# Side-chain swaps in a nanobody against a DjlA domain protein

An aspartate on one of the target's helices sat where the nanobody's aromatic rings and loop backbone converged. The target was a co-chaperone DjlA N-terminal domain-containing protein from Hyphomicrobiales. Every structure and effect described here came from computational prediction, not measurement.

Target sequence: MLDRFLSLITDLTEGPQEAFGDDDYRLAAAALLVHVMAVDGRVSDTERARIEAVLASGFALSAADTGRLIERAIDAEASADSWTSFADLLAKRLDEDGRRRIVDMMWSVVLADGAAAELEEAVVERAAALMGVEAPRR

Starting nanobody: EVQLVESGGGLVQAGGSLRLSCAASGSISNIIVMGWYRQAPGKQRVVVASIFDVGLPDYSNSVKGRFTISRDNAKNTVYLQMNSLKPEDTAVYYCWLFKWGGRQYWGQGTQVTVSS

Folding the sequences together gives this model.
């Protein structure tokens, strides 16, 4: 009841907003990014900022839409039975170039972090394999 | 192919400053993130600072408040301003970038030596 009231107020004051529904591939991509950064603990403010930067750039989103996407993605990641469901959705919805872009986003945040990379790299490698994408060349 | 050329390294006394530059040339469109790694003697290469194409700078805890990364997109150059240098900052500093298409590129490295 309160949530419906707050939603109505938001609609009246900000206008239409991106919904990022459960079948939106951008939500699945954001949830994977959240998962990779959370694999060895909670997502720090620094890690969240990296995810926001790559989502805004990769999907051409406003700061407001990016903020909504990452909040929705945190909830989706926490609620999912398995993170591989996000990779499976992306594999079904995107062509090879689209899948490559998602994997590039994942690698960009892992490589920028530098620390504790083995666990994060393992998740990215598994996601890439599910999507039929090769790891970045060294 | 991308070529990265670092400059600005050298010997400096503790408390001093240096400014590193890295000029990127070649196939330089579609860069996601650029930055600096360093490798101290006997240690692993670790991230120092990074900057995404939307201008979000980030720093390791050991350099935060002392180092500043910046980017000149017109010159395809990234800079690392290093202030209040400590002997612990002695390392080979590597320019690095990652671009869409899944490719990493590394510079040859520039030595920074901070004496007591």

Residues are numbered sequentially along each chain, not by an antibody scheme. The aspartate, Asp104, shared its helix with target Trp107, Ser108 and Leu111, all covered by the binder's CDR3 loop. CDR2 lay against target Arg50, Ala53 and Ser57. Each design was built on and compared with the reference, the best design so far, initially the starting nanobody.

## CDR3 beside the aspartate

The first design combined K99T and G102Y and was predicted to diminish binding sharply. Binder Lys99 had only grazed target Asp104, whereas the Gly102 backbone had hydrogen-bonded to target Asp104 and Arg137. The variant could not be placed reliably, and neither swap could be blamed alone.

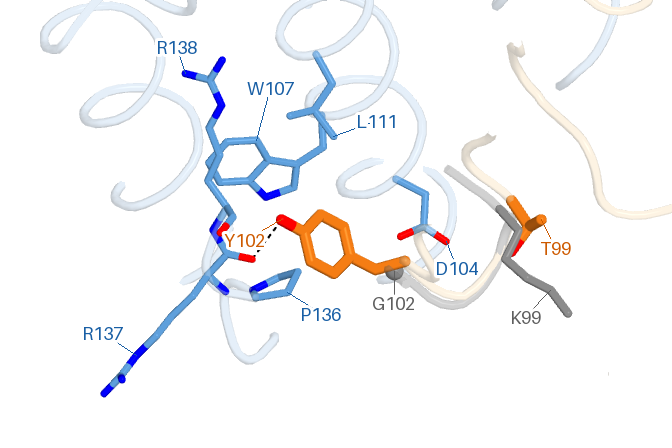
K99T and G102Y near target Asp104 and Arg137, with old side chains gray, new ones orange and target residues blue. Here and below, any dashes link polar atoms that lie close in one sampled model; the text counts only contacts that most of the models share.

F98Y with G101A also greatly diminished predicted binding, leaving no dependable model. Binder Phe98 had rested on target Asp104, Trp107, Ser108, Leu111 and Pro136, while the binder's Gly101 backbone bonded to Asp104. Either the added hydroxyl or the added methyl may have disturbed this fit.

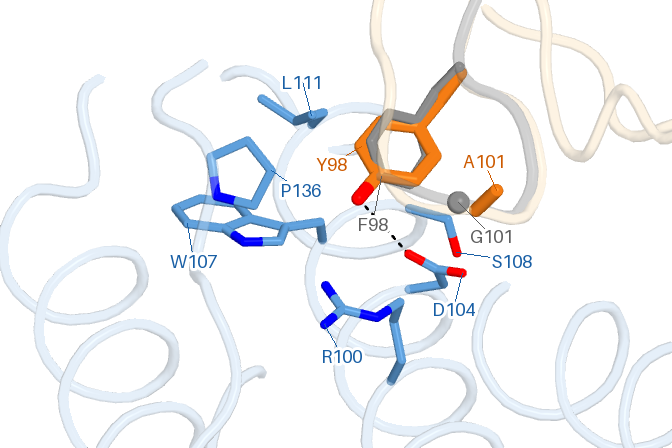
F98Y and G101A beside target Asp104, Trp107 and Leu111.

## Across the two target helices

F52Y, in CDR2, left predicted binding essentially unchanged and was not kept. The ring stayed on target Arg50 and Ala53, exchanged Ala112 for Val54, and hydrogen-bonded to the Ser108 backbone. Gains and losses may have cancelled.

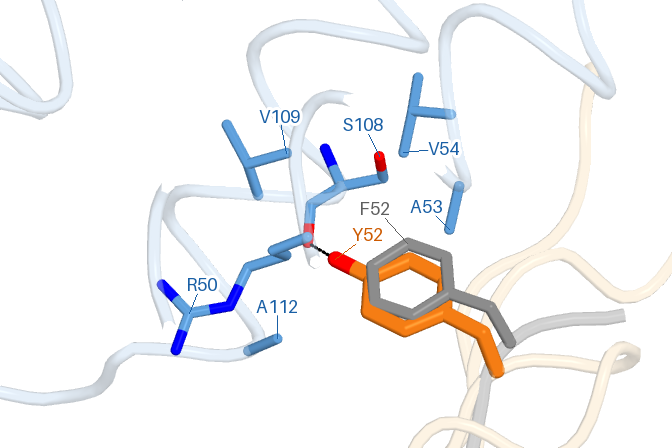
F52Y among target Arg50, Ala53, Val54 and Ser108.

In CDR1, I32V was predicted to diminish binding. Isoleucine had leaned on target Asp104 and Ser108. Valine, one carbon smaller, only skimmed target Val54 and Ser108, suggesting that it lacked the reach.

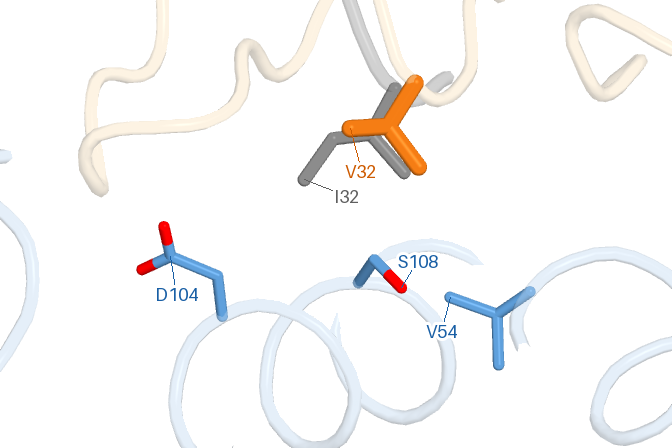
I32V near target Val54, Asp104 and Ser108.

Pairing W96D with G101N in CDR3 diminished predicted binding severely, and no credible complex emerged. Binder Trp96 had covered target Leu111, a nonpolar partner ill suited to aspartate. Replacing binder Gly101 could also have strained the backbone that bonded to target Asp104.

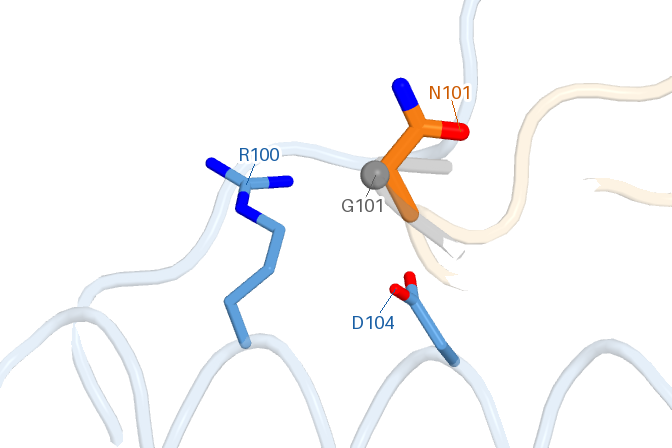
G101N overlaid on the earlier pose, near target Arg100 and Asp104.

The CDR2 swap V54T was predicted to boost binding, and this design became the reference. Both side chains touched target Ala53, so the contacts did not explain the gain. Threonine offers much the same shape as valine, with a hydroxyl replacing a methyl.

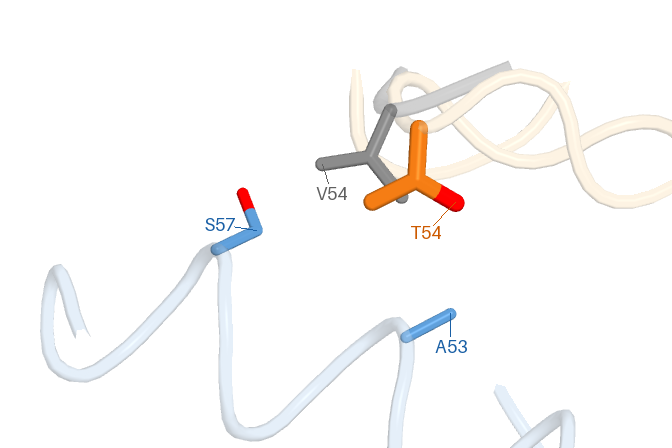
V54T beside target Ala53 and Ser57.

Together, F52N and T54S strongly diminished predicted binding and left the binder's placement uncertain. Binder Phe52 had spanned target Arg50, Ala53 and Ala112, with binder Thr54 also on Ala53. Both replacements were smaller and more polar, probably sacrificing useful packing.

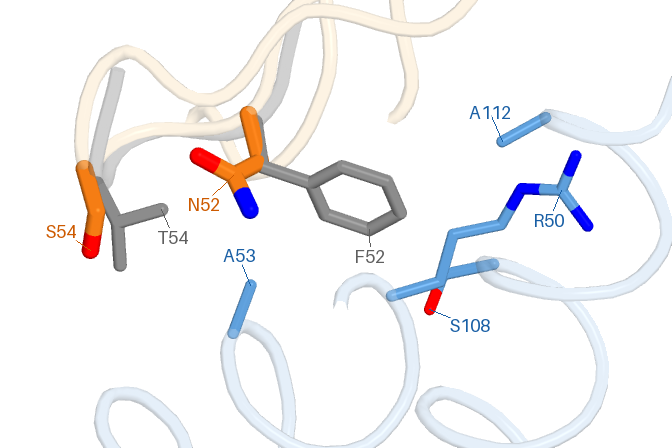
F52N and T54S overlaid on the earlier pose, near target Arg50, Ala53 and Ala112.

V33I, in CDR1, was predicted to diminish binding. Valine had brushed target Ser108 and Ala112, and isoleucine settled against Ala112. That closer contact offered no clear reason for the loss.

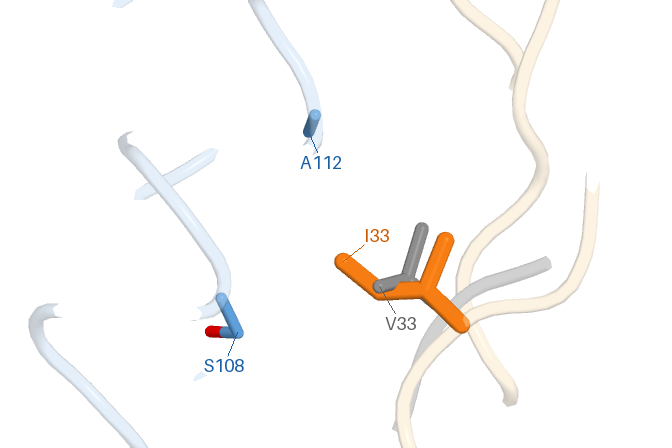
V33I facing target Ser108 and Ala112.

## The aromatic rings of CDR3

A design carrying F98Y and W100Y was expected to diminish binding greatly. Binder Phe98 had lain along the Asp104 helix, and binder Trp100 against target Gly58, Arg101, Asp104 and Met105. No trustworthy arrangement was found for the two tyrosines, and their effects could not be separated.

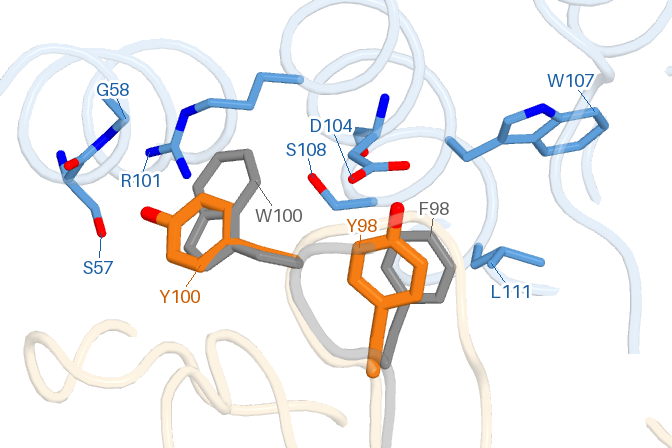
F98Y and W100Y overlaid on the earlier pose, near target Gly58, Asp104 and Trp107.

W100G alone diminished predicted binding drastically, again without a reliable complex. Glycine has no side chain, so the likely cause was loss of the broad indole ring that had bridged both target helices.

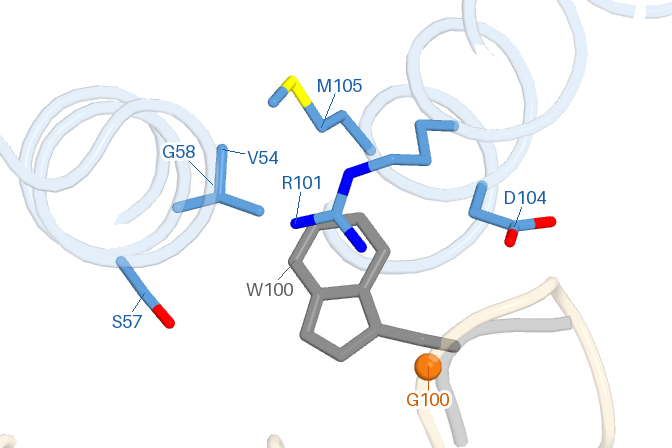
W100G overlaid on the earlier pose, among target Gly58, Arg101, Asp104 and Met105.

F98Y with R103G was predicted to boost binding, and both swaps entered the reference. Binder Tyr98 kept most of the old ring's packing and added a hydrogen bond to target Asp104. Binder Arg103 had lacked a steady partner, and glycine there only grazed target Pro136 and Arg137.

Among other shifts, binder Ser50 gained a hydrogen bond to the target's Ala112 backbone, while binder Gly102 lost its bond to Asp104. Neither swap could take sole credit, but the earlier pairs had evidently not ruled out tyrosine.

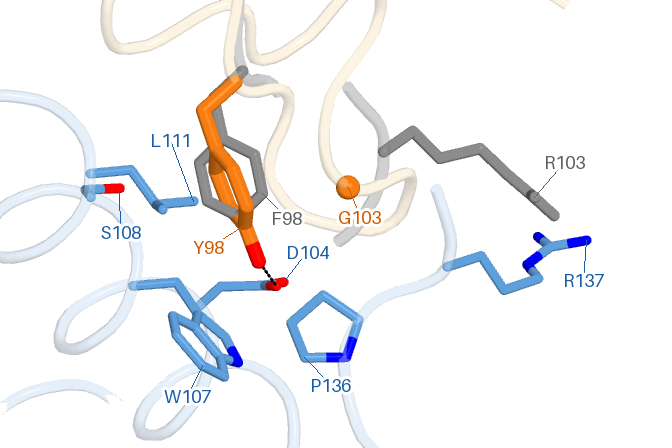
F98Y and R103G near target Asp104, Trp107, Pro136 and Arg137.

Y98L diminished predicted binding. Leucine touched target Trp107 and Ser108 but gave up the Asp104 hydrogen bond and the packing on Leu111 and Pro136. A long ring with a polar tip seemed to suit this mixed surface better.

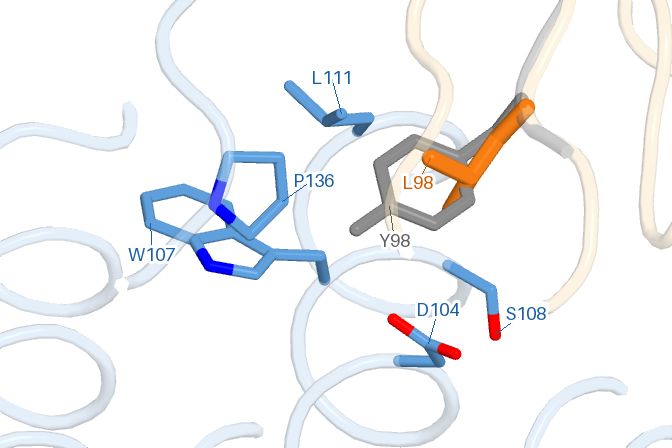
Y98L beside target Asp104, Trp107, Ser108 and Leu111.

## CDR1 and the flank of CDR3

Tried on the current reference, V33I was predicted to boost binding and was carried forward. Isoleucine now pressed against both target Ser108 and Ala112, which valine had merely brushed, although binder Tyr37 lost its bond to the target's Leu111 backbone. The same swap had hurt before F98Y and R103G arrived, so that pair may have changed how the binder sat.

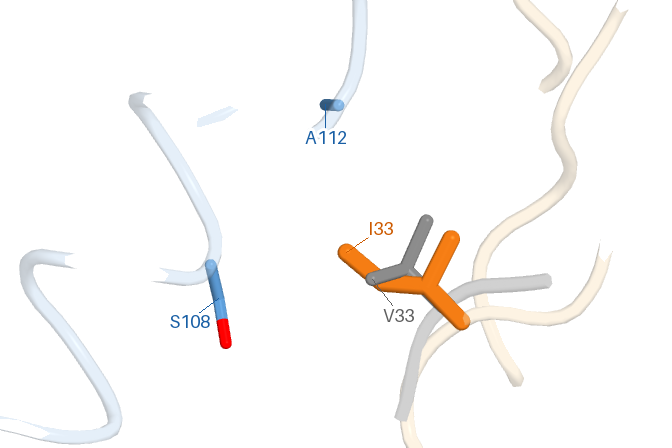
V33I next to target Ser108 and Ala112.

With G103Y, predicted binding diminished steeply. Like glycine, tyrosine scarcely reached target Arg137. However, binder Trp100 lost its packing on target Val54 and Ser57 and its hydrogen bond to Ser108, suggesting an indirect effect through the loop's shape.

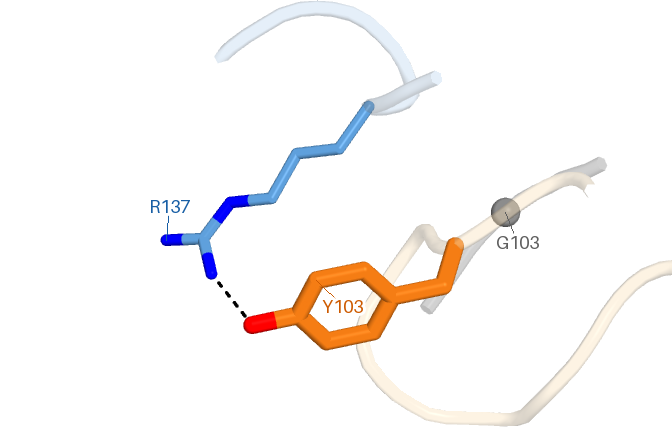
G103Y near target Arg137.

## CDR2 and the base of CDR3

Combining F52I and W96Y was predicted to diminish binding heavily, with no convincing placement. Binder Phe52 had contacted target Arg50, Ala53, Val54, Ser108 and Ala112, and binder Trp96 had covered target Leu111. Shrinking either side chain may have loosened the fit.

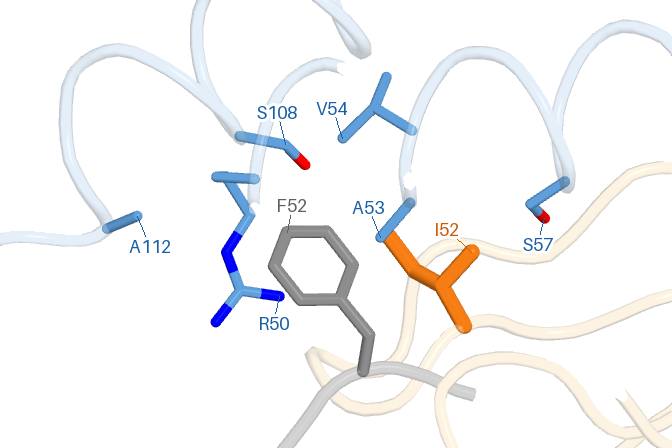
F52I among target Arg50, Ala53, Val54 and Ala112.

D58N with Q104N likewise diminished predicted binding by a wide margin and gave no reliable structure. Binder Asp58 had formed a salt bridge with target Arg50. Binder Gln104 had touched target Leu111 and Arg138, bonding to the latter's backbone. Lost charge, shorter reach or both could have been responsible.

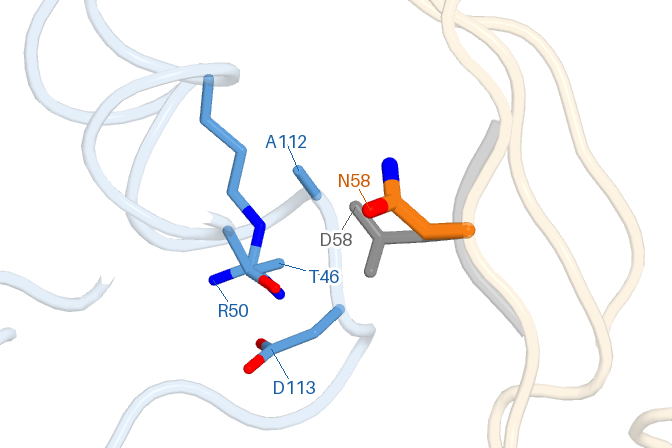
D58N overlaid on the earlier pose, near target Arg50 and Asp113.

F52Y with D58Y boosted predicted binding, and this design became the reference. Binder Tyr52 retained the phenylalanine's contacts and hydrogen-bonded to the target's Ser108 backbone. Binder Tyr58 traded the salt bridge for packing on target Asp113, so the bridge appeared dispensable here. F52Y alone had been neutral, but in an older background, which left the credit unresolved.

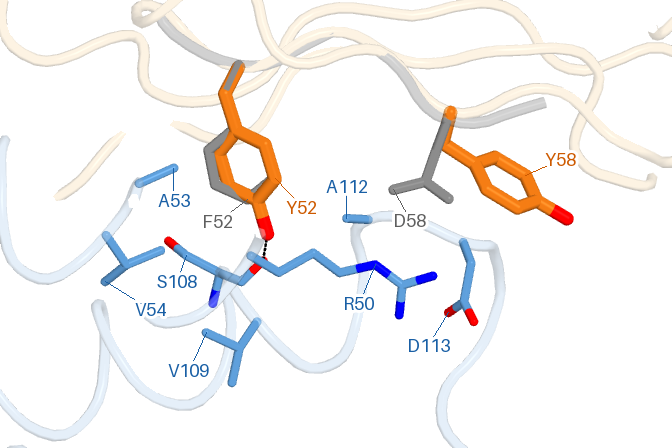
F52Y and D58Y near target Arg50, Ser108, Ala112 and Asp113.

## The tip of CDR3

G101P was predicted to diminish binding sharply. The glycine backbone had hydrogen-bonded to target Asp104, which proline hardly touched. Proline lacks an amide hydrogen and restricts backbone angles, and either property could explain the loss.

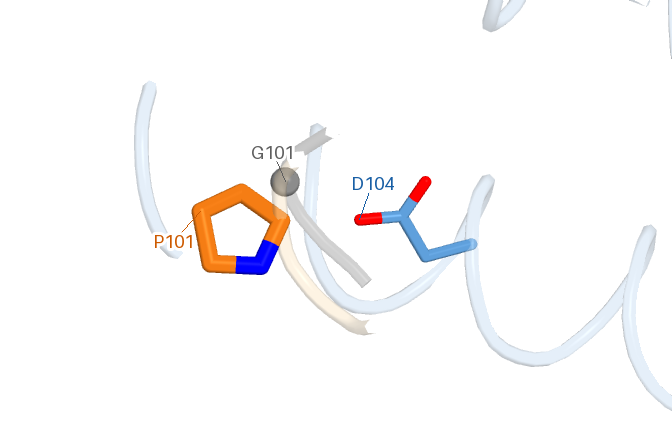
G101P beside target Asp104.

## The whole interface

The best design carried V33I, F52Y, V54T, D58Y, F98Y and R103G, which together were predicted to boost binding greatly over the start.

Final nanobody: EVQLVESGGGLVQAGGSLRLSCAASGSISNIIIMGWYRQAPGKQRVVVASIYDTGLPYYSNSVKGRFTISRDNAKNTVYLQMNSLKPEDTAVYYCWLYKWGGGQYWGQGTQVTVSS

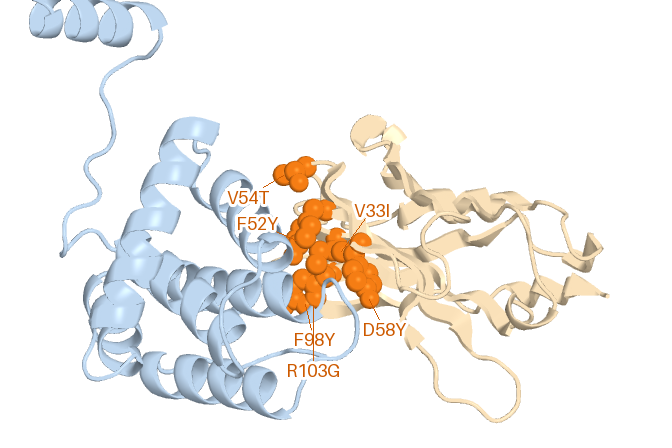
The final complex, with the target pale blue, the binder pale orange and side chains that differ from the start as orange spheres.

The predictions favored aromatic side chains at the heart of the interface. Binder Trp100 bridged the target helices, as did phenylalanine or tyrosine at position 52. Binder Tyr98 combined packing on target Trp107 and Leu111 with a hydrogen bond to Asp104.

Around these rings, the favored binder had isoleucine at 32, threonine at 54, and tyrosine at 58 alongside Tyr52. Isoleucine at 33 helped only once Tyr98 and Gly103 were present.

The predictions argued against stripping binder Trp100 of its ring, or placing leucine at 98, proline at 101 or tyrosine at 103. Designs that altered binder Trp96, Gly102 or Gln104, or removed the ring at 52, also fared badly, although those swaps were tested only in pairs. Overall, the models preferred broad rings against the helices and a glycine-rich CDR3 whose backbone could reach target Asp104.